Redesigning a nanobody's contact surface on the transcriptional regulator MraZ

The target is MraZ, a bacterial transcriptional regulator, here from Flavobacteriaceae. The patch addressed by the nanobody is built mostly from helices and poses a mixed chemical problem. Greasy side chains offer a surface that rewards hydrophobic packing, but they are interleaved with many lysines and arginines and an occasional acid. A good binder has to cover the greasy parts without burying charges that have no partner. Everything below, structures and outcomes alike, was computed; nothing was measured in the laboratory.

The target sequence: MNLMGQYDCKADAKGRVTLPTALKNQLMPVINEDFVIKRAVFQKCLELYPKSEFDGLMLQVRAKRNISRDYDLFFRKFTAGMKKDVKVDSETGRLQIPKNLIEFAGIEKEVVLNAADDKIEIWDKDKYEAVLNESEDIYPDVAEKIFSNNGSDISQPGTTT

The starting nanobody: QVKLQESGGGLVQPGESLTLSCAVSVRITDDMILGWYRQAPGKQREMVASILNDGLTVYLDSVKGRFTVSRDNTKNTVKLQMNSLKPEDTAIYYCNAHDKWSPSLEDYWGQGTQVTVSS

Computed backbone of the complex, before any changes:
């Protein structure tokens, strides 16, 4: 799945967001699936997945498990507060974000939706902008690491299958 | 109680094929990940192949293209077709079942079946 784009929207007082039409249209092949919403592992944002994409990610995560304290800690954080039966309304693009996830991400009113391949990140707008500003000083070093053969990323799907 | 029973192991020559089968004592659910692990002498147990309800699969890199995992929910079985076997594939092969949402310590394991690939 090749979701792309950054979108602004608003959360209402009950934690509901409406996906902009352009993003909803990208989701139409999967719009009638259940969705999974969870905490990001490395950032104070949320991740929204179609069930079909999340099942593939979960299979990869489970394939790497071992009996270790590090894996147990990772898996607990990976699944913390997750909700696996989220619906996106196919006509309106509306979805309900669970209250515990609103609180984790610090979502107040202004939301950024960042669509990236198999998922949509859901950010509080001020926090999103703060993270981008903080990373500007280290971005050249991070980009160099990613484009060298030294980098690895356990959150990346198994693209070499 | 979930019980897993493997069959189909044996001694074969390099390049030959084997099919492992695993009978699962309960109805296989949509959330179950079924699969095969192996343990060679002196090595840690490793995942060989896993399969989810909709046919999504993952394979150990060294067996990809040679091994195929499949499941039959109506017969409560999971199979591993092993083609082009190599001496490096010699191991005890274990059937595994777990719920994709459960912690890793809640896995169900078979007792294992020996696969030996000799010259």
């Amino acid at each position: 799945m090749n979701l792309m784009g950054q979108y602004d929207c608003k959360a209402d007082a009950k934690g509901r967001v409406t996906l902009p039409t352009a993003l909803k249209n990208q989701l139409m092949p999967v719009i009638n699936e259940d969705f999974v919403i969870k905490r990001a592992v490395f950032q104070k944002c949320l991740e929204l997945y179609p069930k079909s994409e999340f099942d593939g990610l979960m299979l990869q995560v489970r394939a790497k498990r071992n009996i270790s304290r590090d894996y147990d800690l990772f898996f607990r954080k990976f699944t913390a507060g997750m909700k696996k039966d989220v619906k996106v309304d196919s006509e309106t693009g509306r979805l309900q974000i669970p209250k515990n996830l609103i609180e984790f991400a610090g979502i107040e009113k202004e939301v950024v939706l960042n669509a990236a391949d198999d998922k949509i990140e859901i950010w509080d707008k001020d926090k999103y902008e703060a993270v981008l500003n903080e990373s500007e000083d280290i971005y050249p070093d991070v980009a160099e690491k990613i484009f060298s053969n030294n980098g690895s990323d356990i959150s990346q799907p198994g693209t070499t299958t | 109680q979930v019980k897993l029973q493997e069959s189909g192991g044996g001694l074969v020559q390099p390049g030959e094929s084997l099919t492992l089968s695993c009978a699962v004592s309960v109805r296989i659910t949509d959330d179950m990940i079924l699969g095969w692990y192996r343990q060679a002498p002196g090595k840690q147990r490793e995942m060989v192949a896993s399969i989810l309800n909709d046919g999504l699969t993952v394979y150990l890199d060294s067996v990809k293209g040679r091994f195929t995992v499949s499941r039959d929910n109506t017969k409560n079985t999971v199979k591993l077709q092993m083609n082009s076997l190599k001496p490096e594939d010699t191991a005890i092969y274990y059937c595994n079942a777990h719920d994709k949402w459960s912690p890793s310590l809640e896995d169900y394991w078979g007792q294992g079946t020996q696969v030996t690939v000799s010259s």

Residues are numbered sequentially along each chain as shown, not by an antibody scheme. In the starting model, the nanobody's I33 (CDR1) packed on MraZ L59 and R62, while V58 (CDR2) packed on L59 and A63, and M47 (framework) on A63. L52 and L56 (CDR2) lay against D55. The long CDR3 did much of the work. H98 contacted R62 and R65, K100 paired with D55, W101 covered F54, M58, M82 and K84, and D107 formed a salt bridge with R65. Each mutant below was compared with the parent, meaning the best design up to that point.

The first mutant carried L52T+L56K+H98Y. For this variant, the predicted strength of binding shrank, so the parent stayed as it was. In the parent, the two CDR2 leucines packed on MraZ D55, and H98 in CDR3 packed on R62 and R65 and hydrogen-bonded to R65. The mutant's model was too uncertain for its new contacts to be read. Removing two hydrophobic side chains from CDR2 may have cost packing, but with three mutations made together, none can be singled out.

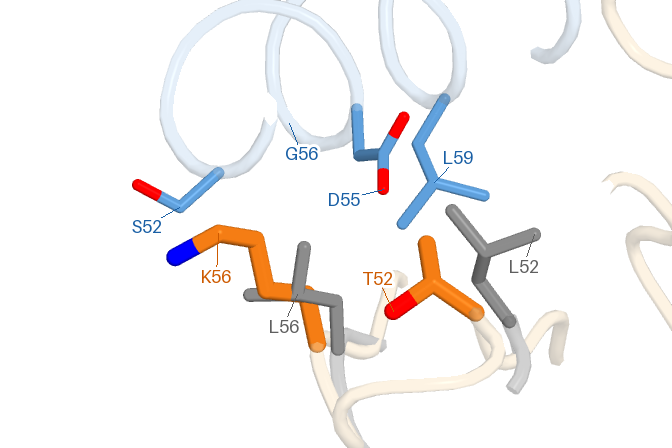
L52T and L56K near MraZ D55, G56 and L59, with the old side chains in gray, the new ones in orange and the target in blue. Throughout, dashed lines are the polar contacts of just the one model drawn; a bond that most other predictions lack is treated as absent in the text.

Next came I33Y, in CDR1. The predicted consequence was strongly weakened binding, and the parent was kept. I33 had packed on MraZ L59 and R62, a compact hydrophobic contact. No reliable placement emerged for Y33, so its contacts are unknown. A plausible reason is that tyrosine, being larger and carrying a polar hydroxyl, did not fit where isoleucine had.

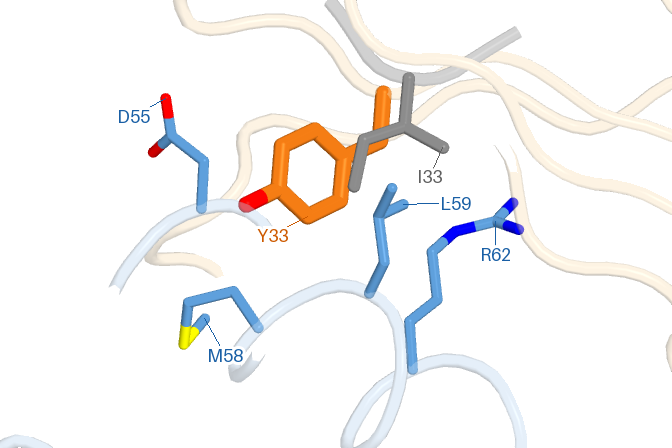
I33Y in CDR1, shown with MraZ D55, M58, L59 and R62.

The following mutant changed a residue near the end of CDR3, L105Q. On the computed evidence, this was a gain for binding, and L105Q was carried forward into the new parent. L105 had made no lasting contact with the target, and Q105 came only marginally near D72. Meanwhile, the backbone hydrogen bonds from D99 and K100 to MraZ R62 disappeared. The contacts therefore don't explain the improvement. One possibility is that a polar side chain was simply better suited than leucine to a position with so little to pack against.

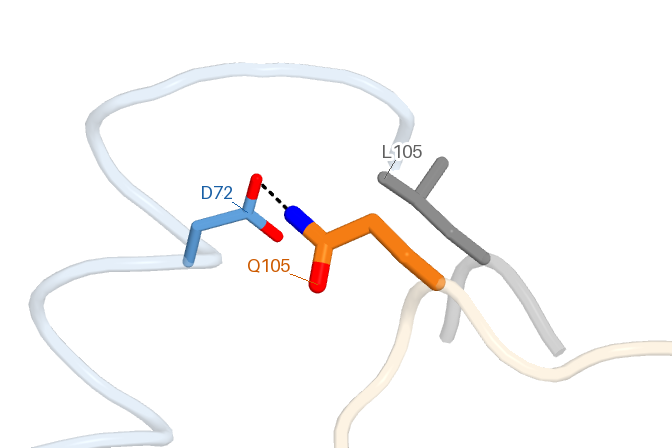
L105Q in CDR3, with MraZ D72.

I33F returned to the CDR1 position, now in the L105Q parent. With this mutation, binding was expected to decrease relative to the parent, which remained in place. I33 had packed on L59 and R62; F33 packed on M58 and L59 instead, so the hydrophobic contact survived but the one with R62 did not. There were losses in CDR3 too: H98 gave up its hydrogen bond to R65 and its packing there, and K100 no longer packed on M58. The bulkier ring may have disturbed its neighbors, at a cost greater than its own packing repaid.

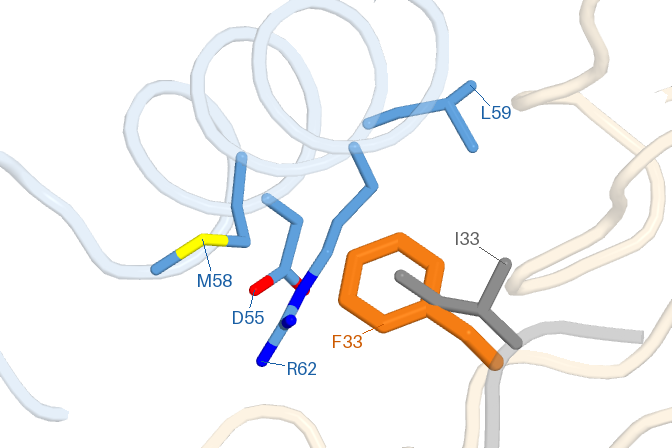
I33F in CDR1, shown against MraZ D55, M58, L59 and R62.

In CDR2, the next mutation was T57I. For this variant, the predicted strength of binding persisted at about the parent's level, and the mutation was not carried forward. T57 sat at the edge of the interface with only a glancing contact to MraZ L59, and I57 did the same. Backbone hydrogen bonds from D99 and K100 to R62 reappeared, yet brought no visible benefit. The extra hydrophobic surface probably mattered little because it met so little of the target.

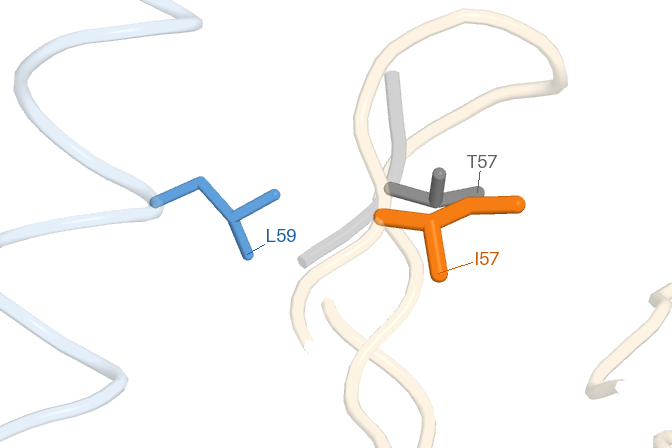
T57I in CDR2, near MraZ L59.

K100S changed the middle of CDR3. The predicted consequence was severely weakened binding, and the parent was retained. K100 had formed a salt bridge with MraZ D55 and packed on M58, although it also sat near the like-charged K51. The model of the mutant was not dependable enough to show what S100 touched. Serine is short and uncharged, so it probably could not replace either the charge pairing or the packing.

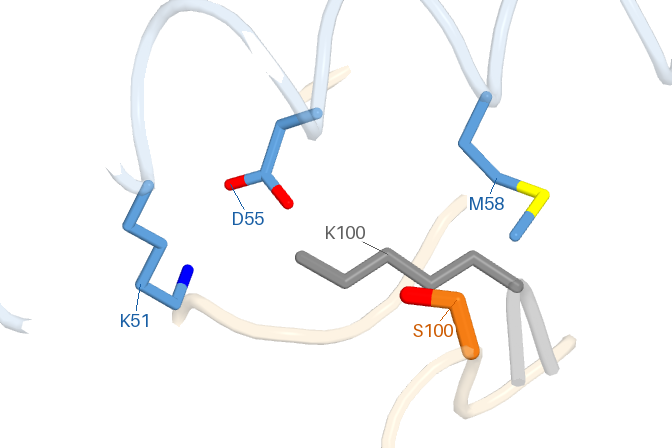
K100S in CDR3, with MraZ K51, D55 and M58.

S104M was tested further along CDR3. By prediction it was a non-event for binding, and the parent kept its serine. S104 had hydrogen-bonded to MraZ D72, whereas M104 made no lasting contact. Since losing that hydrogen bond left the outcome about level, it was probably worth little here.

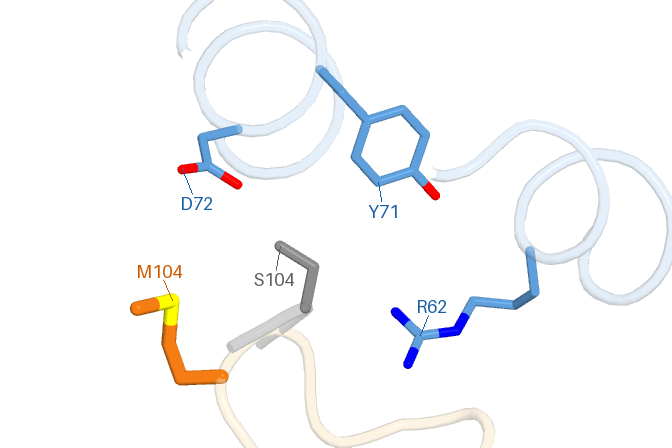
S104M in CDR3, with MraZ R62, Y71 and D72.

The mutant S50R placed a large, charged side chain at a small CDR2 position. Binding of this nanobody was expected to decrease greatly relative to the parent, which stayed unchanged. S50 had made only a slight contact with MraZ L59, and the mutant gave no trustworthy view of R50. Arginine's size and positive charge probably suited this spot poorly, with hydrophobic L59 and basic R62 both nearby.

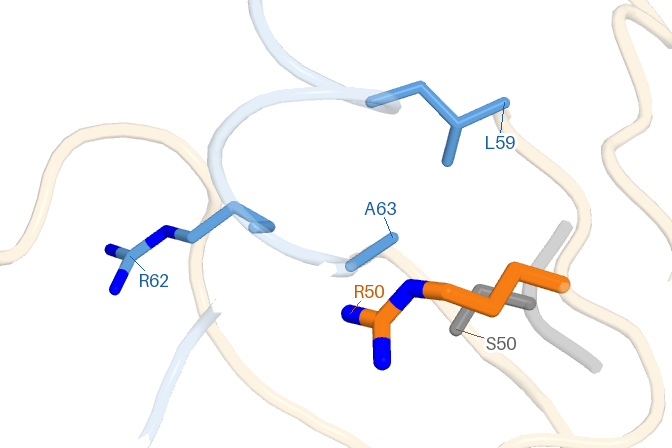
S50R in CDR2, with MraZ L59, R62 and A63.

Three mutations then came together: I33R+K100R+S104K. For this variant, the predicted strength of binding shrank sharply, and none of the three was kept. In the parent, I33 packed on L59 and R62, K100 paired with D55 and packed on M58, and S104 hydrogen-bonded to D72. None of the replacements could be placed with confidence. K100R preserved the positive charge, but the other two mutations added new ones beside a patch already rich in lysine and arginine, so repulsion is a reasonable suspicion. The individual costs remain unknown.

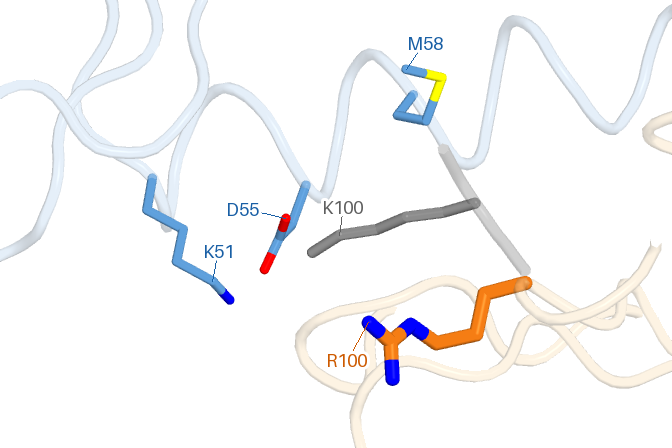
K100R, with the variant laid onto the earlier design's pose, beside MraZ K51, D55 and M58.

The next mutant combined I33Y+T57I+V58Q. The predicted consequence was again strongly weakened binding, and the parent was unchanged. I33 and V58 had both packed on MraZ L59, with I33 also reaching R62 and V58 reaching A63; T57 only grazed L59. The new arrangement could not be modelled reliably. T57I alone had been neutral in this same parent, and I33Y alone had been very costly in the starting design, so I33Y is a likely contributor. V58Q, which put a polar side chain in a hydrophobic contact, cannot be judged separately.

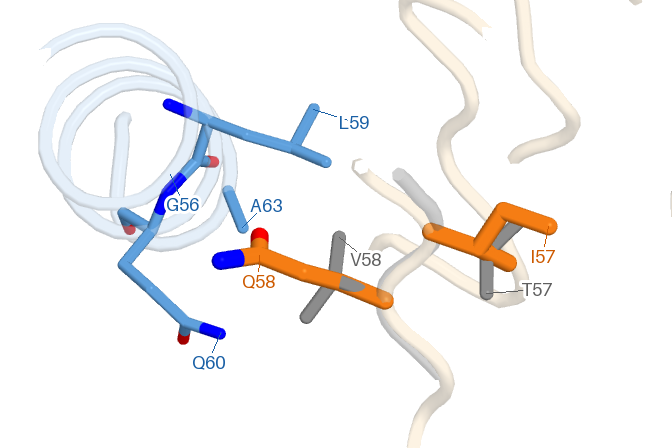
T57I and V58Q, with the variant laid onto the earlier design's pose, beside MraZ G56, L59, Q60 and A63.

T57I+H98F+K100Y followed, uniting one CDR2 mutation with two in CDR3. The predictions made this a gain for binding, and all three mutations joined L105Q in the new parent. H98 had hydrogen-bonded to R62 and R65 and packed on R65; F98 packed on R62 and F75. K100's salt bridge with D55 gave way to a hydrogen bond from Y100, which also packed on F54 and M58. I57 still only brushed L59. The nanobody shifted on the target as well: D31 gained a salt bridge with K51, I33 packed on M58, and W101 reached V36 while leaving M58. S102 lost its backbone hydrogen bond to R62. Because T57I alone had been neutral, the gain more likely came from the aromatic pair, perhaps through added hydrophobic packing, though the two were not separated.

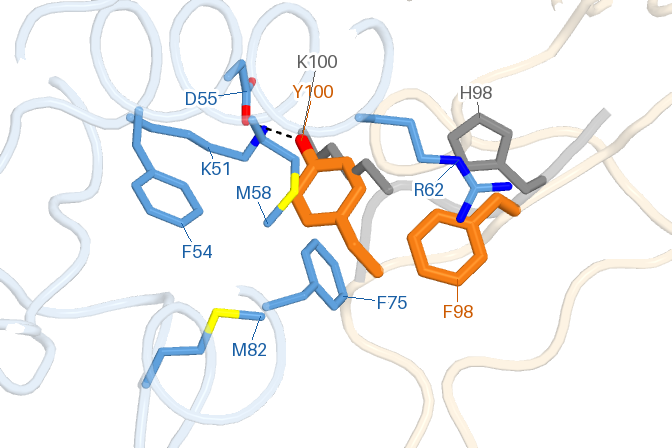
H98F and K100Y among MraZ K51, F54, D55, M58, R62, F75 and M82.

In that new parent, F98Y+Y100S+Q105N altered three CDR3 positions. Binding was expected to fall far below the parent's level, so none was carried forward. Y98 packed on M58 and R62 but no longer on F75. S100 kept M58 and made a backbone hydrogen bond to K84, but lost F54 and the hydrogen bond to D55. N105 lost the packing on T79 that Q105 had provided. W101 gained packing on K51 and a hydrogen bond to D55, while D31 lost its salt bridge with K84, I33 its packing on R62, and L56 its packing on D55. Serine's small size probably left part of the tyrosine's surface unfilled, but the shares of the three mutations are unresolved.

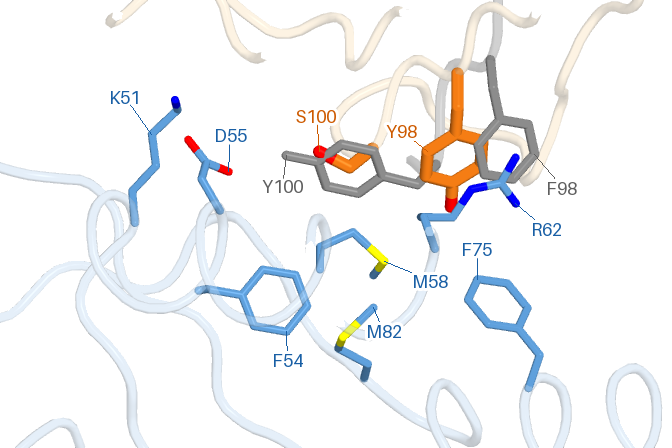
F98Y and Y100S among MraZ K51, F54, D55, M58, R62, F75 and M82.

V58Q+Y100K+W101D came next. For this variant, the predicted strength of binding shrank heavily, and the parent stood. Q58 kept L59 but exchanged A63 for Q60. K100 restored the salt bridge with D55, packed on M58 and made a backbone hydrogen bond to K84, but lost F54 and again lay close to K51. W101 had covered V36, F54, M82, K83 and K84; D101 kept only K84, through a salt bridge. D31 lost its own salt bridge with K84. One new charge pair probably could not repay the loss of so much aromatic packing, although the mutations were not tested apart.

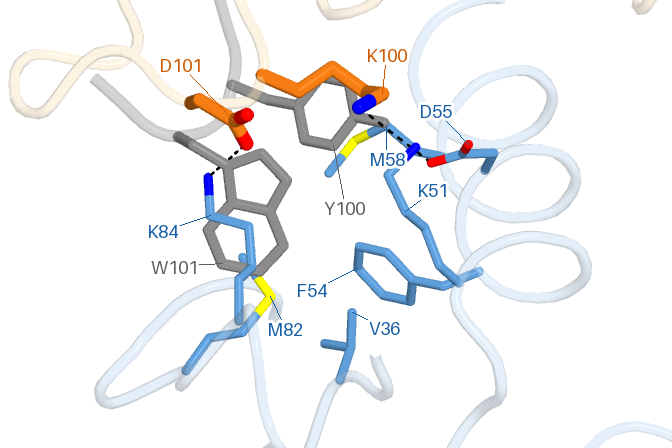
Y100K and W101D, with MraZ V36, K51, F54, D55, M58, M82 and K84.

S104D revisited the outer part of CDR3. The predicted consequence was preserved binding, about level with the parent, which was kept. Neither S104 nor D104 made a lasting contact with MraZ in this pose. With no partner nearby, the added negative charge probably had little to act on.

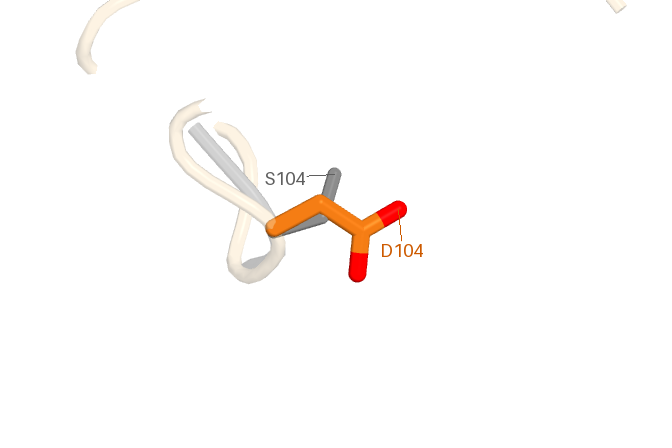
S104D in CDR3, where no target residue lies close enough to be drawn.

W101Q then changed the CDR3 tryptophan by itself. By prediction it was a severe loss for binding, and the parent was retained. W101 had packed on V36, F54, M82, K83 and K84. Q101 packed only on K84, adding hydrogen bonds to it from both side chain and backbone. Glutamine is smaller and polar, so it probably could not cover the hydrophobic surface that tryptophan had.

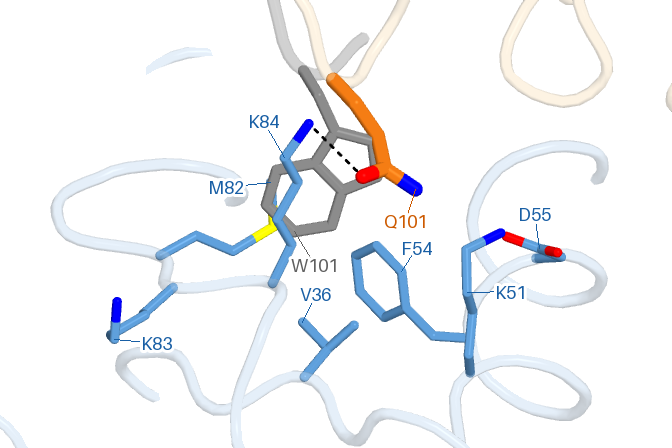
W101Q in CDR3, with MraZ V36, K51, F54, D55, M82, K83 and K84.

The best design overall was therefore the T57I+H98F+K100Y mutant, which also carried L105Q. It was predicted to bind far better than the starting nanobody, though its modelled interface deserves only moderate confidence.

The best design: QVKLQESGGGLVQPGESLTLSCAVSVRITDDMILGWYRQAPGKQREMVASILNDGLIVYLDSVKGRFTVSRDNTKNTVKLQMNSLKPEDTAIYYCNAFDYWSPSQEDYWGQGTQVTVSS

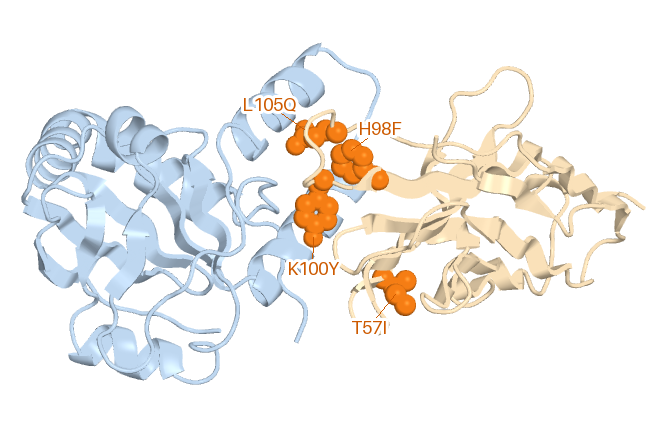
The whole final complex, with MraZ in pale blue, the nanobody in pale orange and the side chains that differ from the start as orange spheres.

What does this patch of MraZ want from a binder? The predictions most clearly favor a broad aromatic side chain at 101, where tryptophan spans V36, F54, M82 and the aliphatic parts of K83 and K84. Glutamine alone was very costly there, and aspartate appeared only in a losing combination. Position 100 needs enough reach to pack on M58 and engage D55. Lysine could do this, and tyrosine did so in the best design while also packing on F54. Serine was poor alone and in combination, and arginine failed only alongside other changes.

Position 33 favors isoleucine, a compact hydrophobic residue against M58, L59 and R62. Phenylalanine was worse and tyrosine much worse when tested alone; arginine was tried only in a group. Phenylalanine at 98 belongs to the best design, packing on R62 and F75, but its own contribution was never isolated, nor was the cost of tyrosine there. Valine at 58 and leucines at 52 and 56 make sensible hydrophobic contacts, though their replacements were tested only in combinations.

Around the edge, glutamine at 105 was favored over leucine, for reasons the contacts leave unclear. Position 57 accepted threonine or isoleucine, and 104 accepted serine, methionine or aspartate, so neither seems a promising place to seek large gains. Position 50 should stay small. Acids at 31 and 107 suit the basic residues they face, K51 and K84 for D31, R62 and R65 for D107, but neither acid was varied. Overall, the predictions favor keeping the hydrophobic and aromatic core intact, and avoiding added positive charge near the target's lysines and arginines or polar replacements that give up packing for a single new bond.